# Substitutions in a minibinder against a DnaT-like protein

Our target was a DnaT-like ssDNA-binding protein from Methanothrix sp., or possibly one domain of it.

Target sequence: MTEFSDSYIETDAELEALIGADPRASAIALKALAAASQEWYCAEATRHIDQLRLRGDKYDSTQDRAFPRVIDGIIVGDSDQNAVVPDDVLRACMEEAIALYAYYASTSEQKRASLQAQGVKSYSIGDLS

Starting binder: MKERDAKFLALFLKEIAPYYDGREDVSLEEIEEFIEENKDDKSYEELRDAVYDRIDEIYEERR

The structures, and the effect of each substitution on binding, were all predicted by computer rather than measured.

## E15→R, Y19→F and E45→L

The binder with E15→R, Y19→F and E45→L gained a great deal of predicted affinity. Its E15 had put a negative charge beside the target's D88, and arginine turned that into a salt bridge, despite the target's nearby R91. The binder's F19 gave up a hydrogen bond to D88 but stayed against the target's F67, V76, P86 and V89. L45 traded a hydrogen bond to the target's Y104 for packing against neighboring Y103.

We could not divide the credit, and all three went into the template, the best design so far, on which each mutant was built.

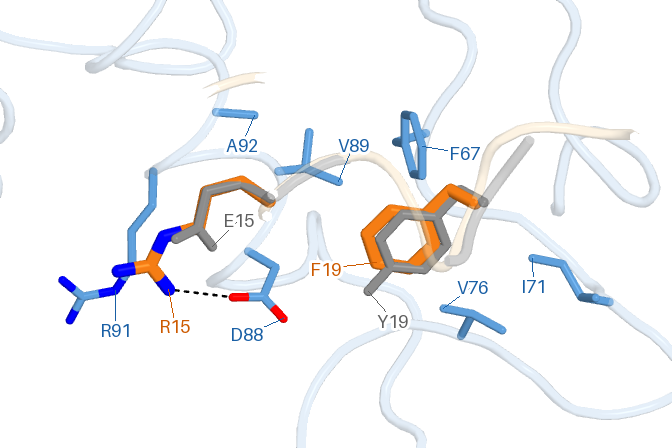
Y19→F and E15→R near the target's F67, V76, D88 and R91, with old side chains gray, new ones orange and target residues blue. Dashes in these pictures mark polar contacts in a single prediction; the text goes by what most predictions agree on, which may be fewer bonds.

## L11→R

A quick look at L11→R: it seemed to help binding in the prediction. Leucine had simply rested against the target's E95. Arginine kept that contact and added a salt bridge, which presumably outweighed its closeness to the target's positive R24. R11 joined the template.

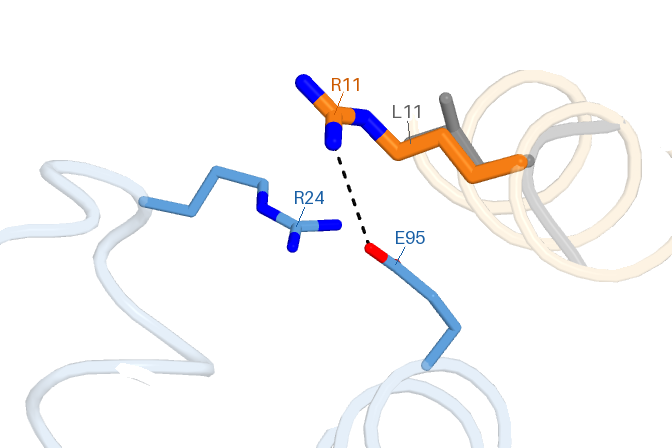
L11→R with the target's R24 and E95.

## F8→V and R15→Y

Next came F8→V with R15→Y, and the result was a far looser predicted binder than the template. The binder sat in a different pose. Position 8 moved from the target's I98, A99 and A102 to its R91, A92 and E95. Y15, without the salt bridge to D88, took over the target patch around F67 where the binder's F19 had been. Either substitution could have prompted the shift, and neither was kept.

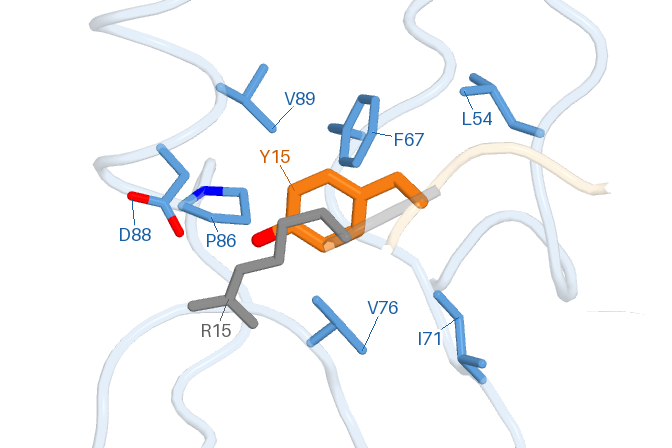
R15→Y near the target's F67, V76, P86 and V89, with the old binder laid onto the new pose.

## P18→K

For the P18→K mutant, the modelled interface bound worse. Lysine preserved the backbone hydrogen bond to the target's R55 and even added a salt bridge to its D88, so the contacts did not explain the loss. Perhaps proline's rigidity had helped shape this binder loop. P18 stayed.

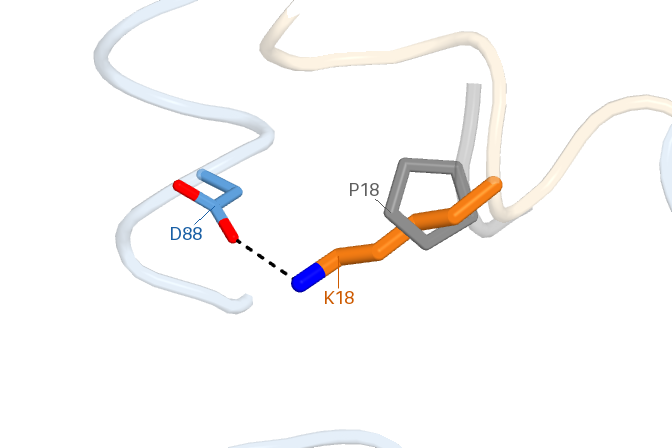
P18→K with the target's D88.

## L45→F

The L45→F mutant lost predicted affinity. Leucine had touched the target's Y103, and phenylalanine reached its H48 and L100 as well. Meanwhile, the binder's F12 came away from H48, and its Y44 from Y103. The larger ring may have crowded its neighbors, and the template kept leucine.

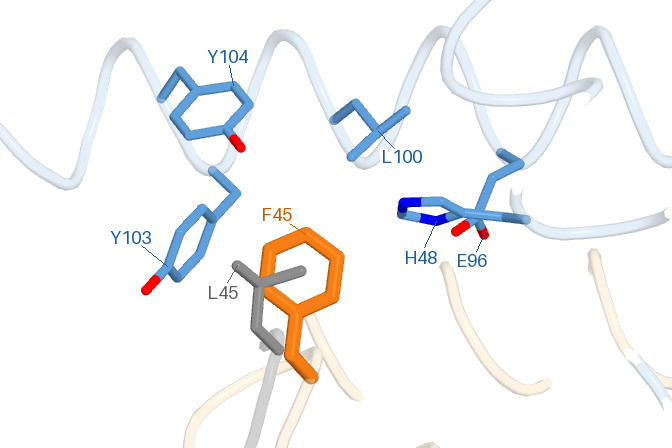
L45→F among the target's H48, L100, Y103 and Y104.

## Y52→L

On to Y52→L: it looked neutral for predicted binding. The binder's tyrosine had lain against the target's H48 and L52, while leucine reached only the latter. Apparently the ring's extra reach added little in this template. With nothing gained, Y52 remained.

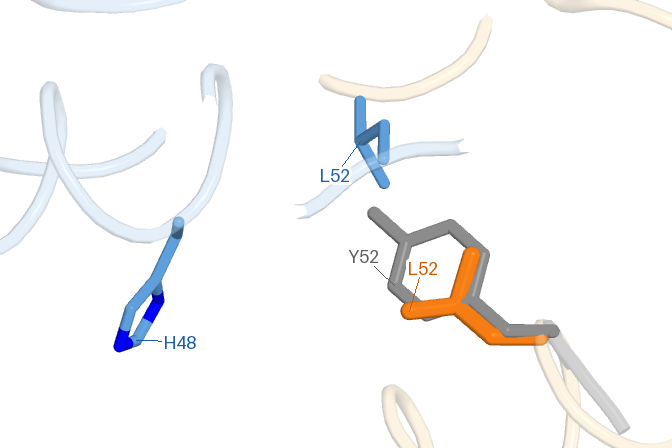
The binder's Y52→L with the target's H48 and L52.

## F8→E, F19→A and Y59→R

Here we had F8→E, F19→A and Y59→R, giving a far weaker predicted binder than the template. No reliable placement on the target emerged, so there were no new contacts to read. The binder's F8 and F19 had each covered a largely nonpolar patch, whereas its Y59 had only grazed the target's R53. Losing those phenylalanines was a plausible cause, though we could not separate the three substitutions. All were dropped.

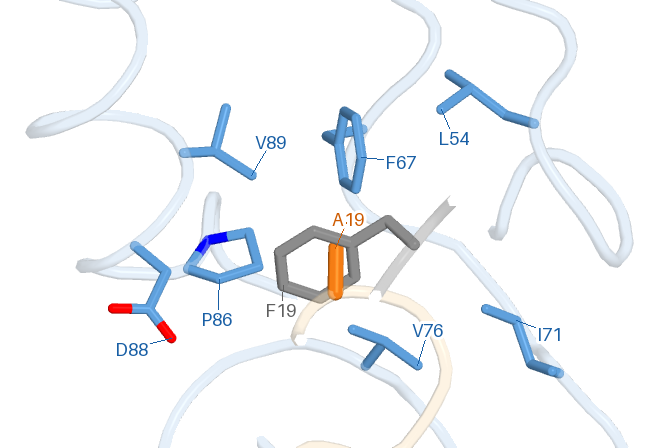
F19→A with the target's F67, V76, P86 and V89.

## F19→W

With F19→W, the interface was computed to bind worse. Tryptophan retained the backbone hydrogen bond to the target's R55 and most of the packing, reaching the target's I71 while losing D88. The binder's R23 also came near the like-charged R55. The bulkier ring may have fitted less comfortably, and F19 stayed.

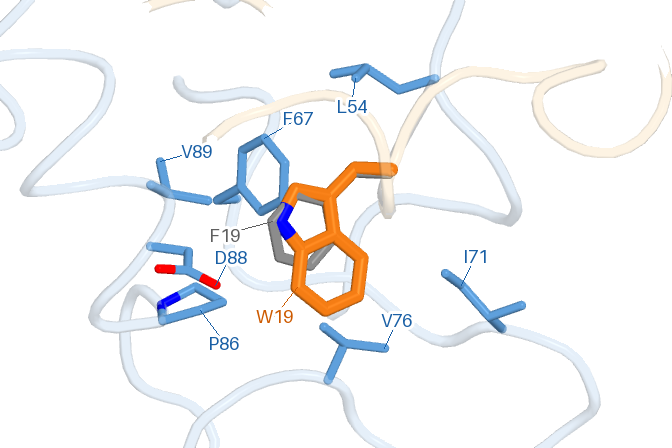
F19→W among the target's F67, I71, V76, D88 and V89.

## F8→Y and I16→M

The mutant carrying F8→Y and I16→M gained predicted affinity. Tyrosine kept the ring against the target's I98, A99 and A102 and also met its R24. Flexible methionine extended isoleucine's contacts with the target's L52 and A92 to include I49 and F67.

Elsewhere, the binder's R48 exchanged a salt bridge with the target's E96 for a hydrogen bond to Q51, and the binder's Y52 bonded to the backbone of the target's H48. Both substitutions entered the template, their separate shares unknown.

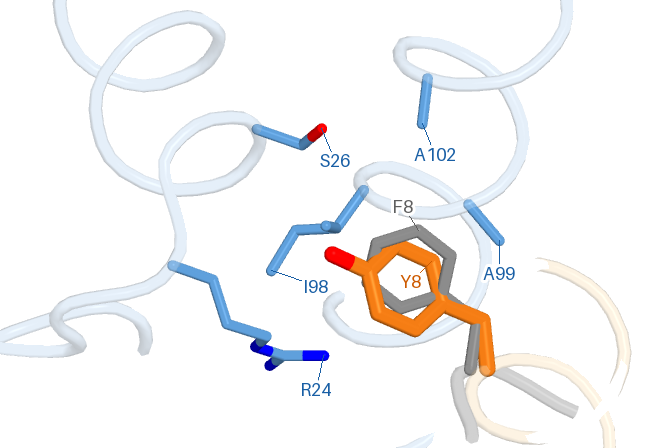
F8→Y with the target's R24, I98, A99 and A102.

## R48→M

Now R48→M: it appeared to hurt predicted binding badly. The binder's arginine had hydrogen-bonded to the target's H48 and Q51. Methionine could not replace those bonds and lay against the target's L52 instead, while the binder's R4 lost its hold on the target's A102. This site seemed to need a long hydrogen-bond donor, and R48 was retained.

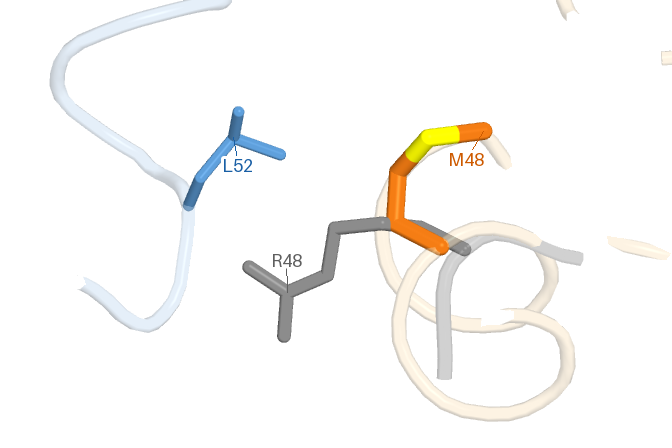
R48→M with the target's L52, the old binder laid onto the new pose.

## F19→I and Y20→M

We then considered F19→I with Y20→M, which made a looser predicted binder than the template. Isoleucine kept the backbone bond to the target's R55, but of the patch that phenylalanine had covered, it reached only F67. M20 settled against the target's L52, which tyrosine had merely brushed. The reduced coverage at position 19 may have mattered, though it was not tested alone. Neither substitution went forward.

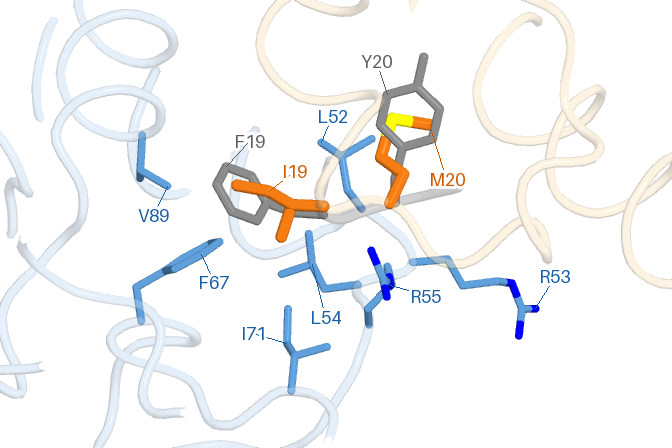
F19→I and Y20→M near the target's L52, R55, F67 and V89.

## Y44→W and R48→N

For Y44→W together with R48→N, the modelled interface bound far worse. Tryptophan still touched the target's E96 but lost tyrosine's hydrogen bond to it, along with the packing against A99 and Y103. Asparagine, though polar, was apparently too short to reproduce arginine's bonds to the target's H48 and Q51. Either loss could have been costly, and the template was unchanged.

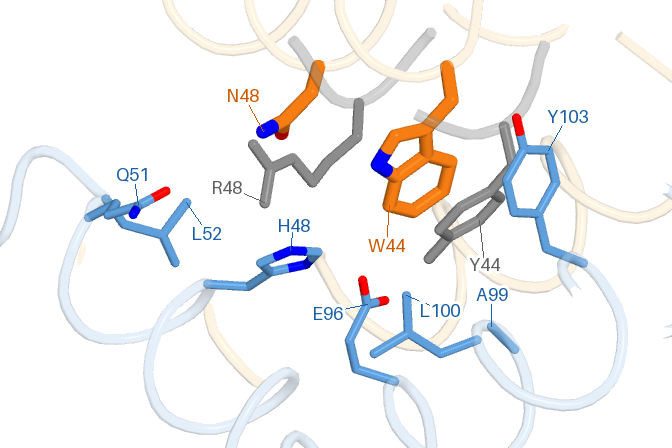
Y44→W and R48→N near the target's H48, Q51, E96, A99 and Y103.

## M1→Y and Y44→H

The mutant with M1→Y and Y44→H lost a great deal of predicted affinity. Neither residue at the binder's position 1 made a lasting contact. Histidine kept the hydrogen bond to the target's E96 and the contacts with A99 and Y103, but no longer packed against E96. That modest difference hardly explained so large a drop. Both substitutions were set aside.

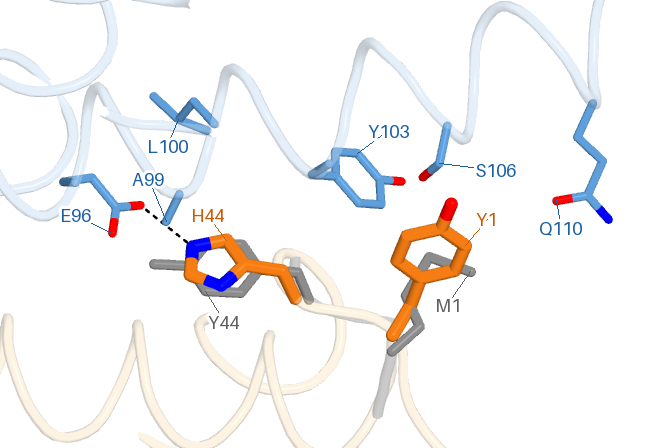
Y44→H and M1→Y with the target's E96, A99, Y103 and S106.

## P18→W and F19→R

A look at P18→W with F19→R: the pair seemed very damaging to predicted binding. W18 leaned on the target's D88 and R19 formed a salt bridge with it. However, the loop lost its backbone bonds to the target's R55, and position 19 left the nonpolar patch around the target's F67. The new charge pair was probably poor compensation, and neither substitution was kept.

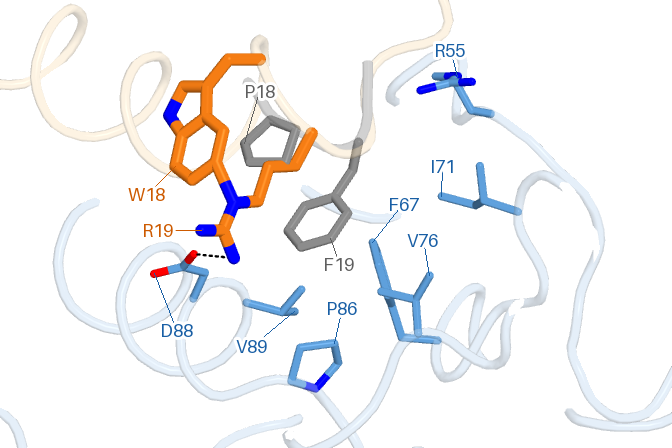
F19→R and P18→W near the target's R55, F67, V76 and D88.

## M16→A

When M16→A was evaluated, it gave about as tight a predicted binder as the template. Methionine had nestled among the target's I49, L52, F67 and A92, whereas alanine only skimmed L52 and A92. That packing apparently contributed little, hinting that Y8 had mattered more when it arrived with M16. The template kept methionine.

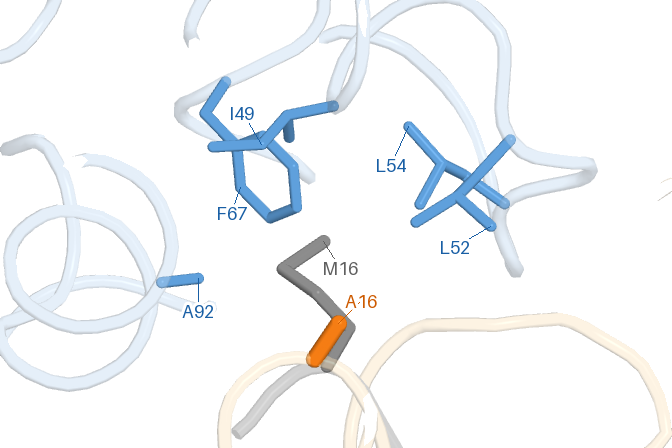
M16→A among the target's I49, L52, F67 and A92.

## S43→D

For the S43→D mutant, the predicted interface bound better. Serine, in a binder loop, had rested against the target's Y103. Aspartate kept that contact and added a hydrogen bond, a natural pairing of carboxylate and tyrosine hydroxyl that probably explained the gain. D43 joined the template.

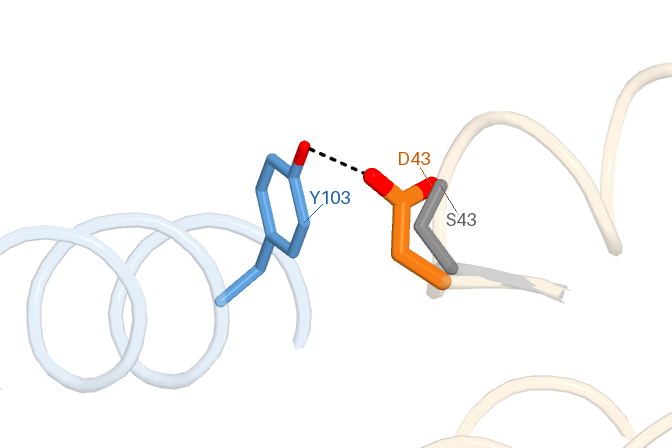
S43→D with the target's Y103.

## F12→H, D43→M and Y44→P

The mutant combining F12→H, D43→M and Y44→P suffered a large loss of predicted affinity. No trustworthy bound arrangement was found. The binder's F12 had sat against the target's I49, A92 and E96, while D43 and Y44 had hydrogen-bonded to the target's Y103 and E96, respectively. Histidine is more polar than phenylalanine, methionine lacks the carboxylate, and proline can disturb a helix, so any might have contributed. None was kept.

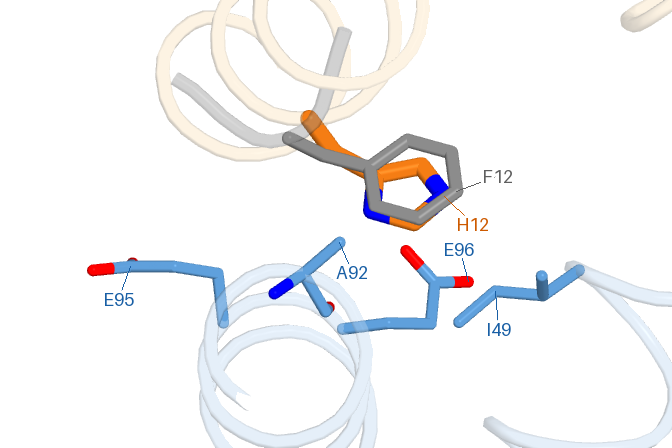
F12→H with the target's I49, A92, E95 and E96.

## The resulting design and the target's preferences

The best design overall carried F8→Y, L11→R, E15→R, I16→M, Y19→F, S43→D and E45→L. It was predicted to bind far better than the starting binder, with a confidently modelled interface.

Final binder: MKERDAKYLARFLKRMAPFYDGREDVSLEEIEEFIEENKDDKDYLELRDAVYDRIDEIYEERR

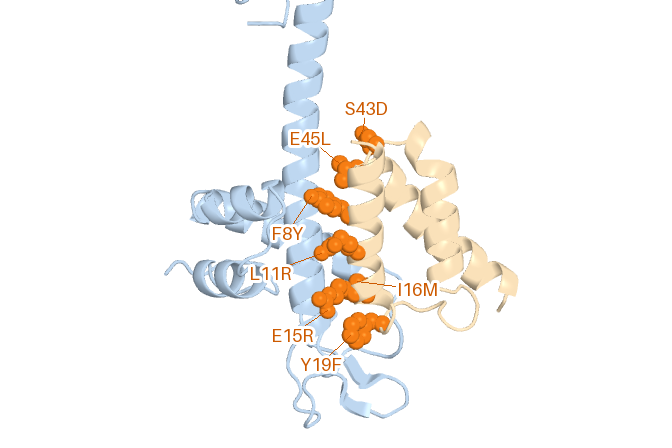
The whole final complex, with the target pale blue, the binder pale orange and side chains that differ from the start as orange spheres.

So what did this target want? The predictions favored aromatic rings on its nonpolar patches: binder Y8 over the target's I98, A99 and A102, F12 against I49 and A92, and F19 against F67, V76, P86 and V89. The binder's loop also made backbone hydrogen bonds to the target's R53 and R55.

Around that packing, they favored well-placed polar groups: binder R11 facing the target's E95, R15 facing D88, D43 bonding to Y103, Y44 to E96, and long R48 reaching H48 and Q51. The evidence was most direct for R11, D43 and R48, each tested alone. Binder positions 16 and 52 tolerated smaller side chains.

The predictions argued against bulkier residues in place of the binder's F19 or L45, against removing R48's hydrogen bonds, and, less directly, against giving up the rings at positions 8, 12 and 19 or the tyrosine at 44. They also favored keeping P18, since even a new salt bridge there came with weaker modelled binding.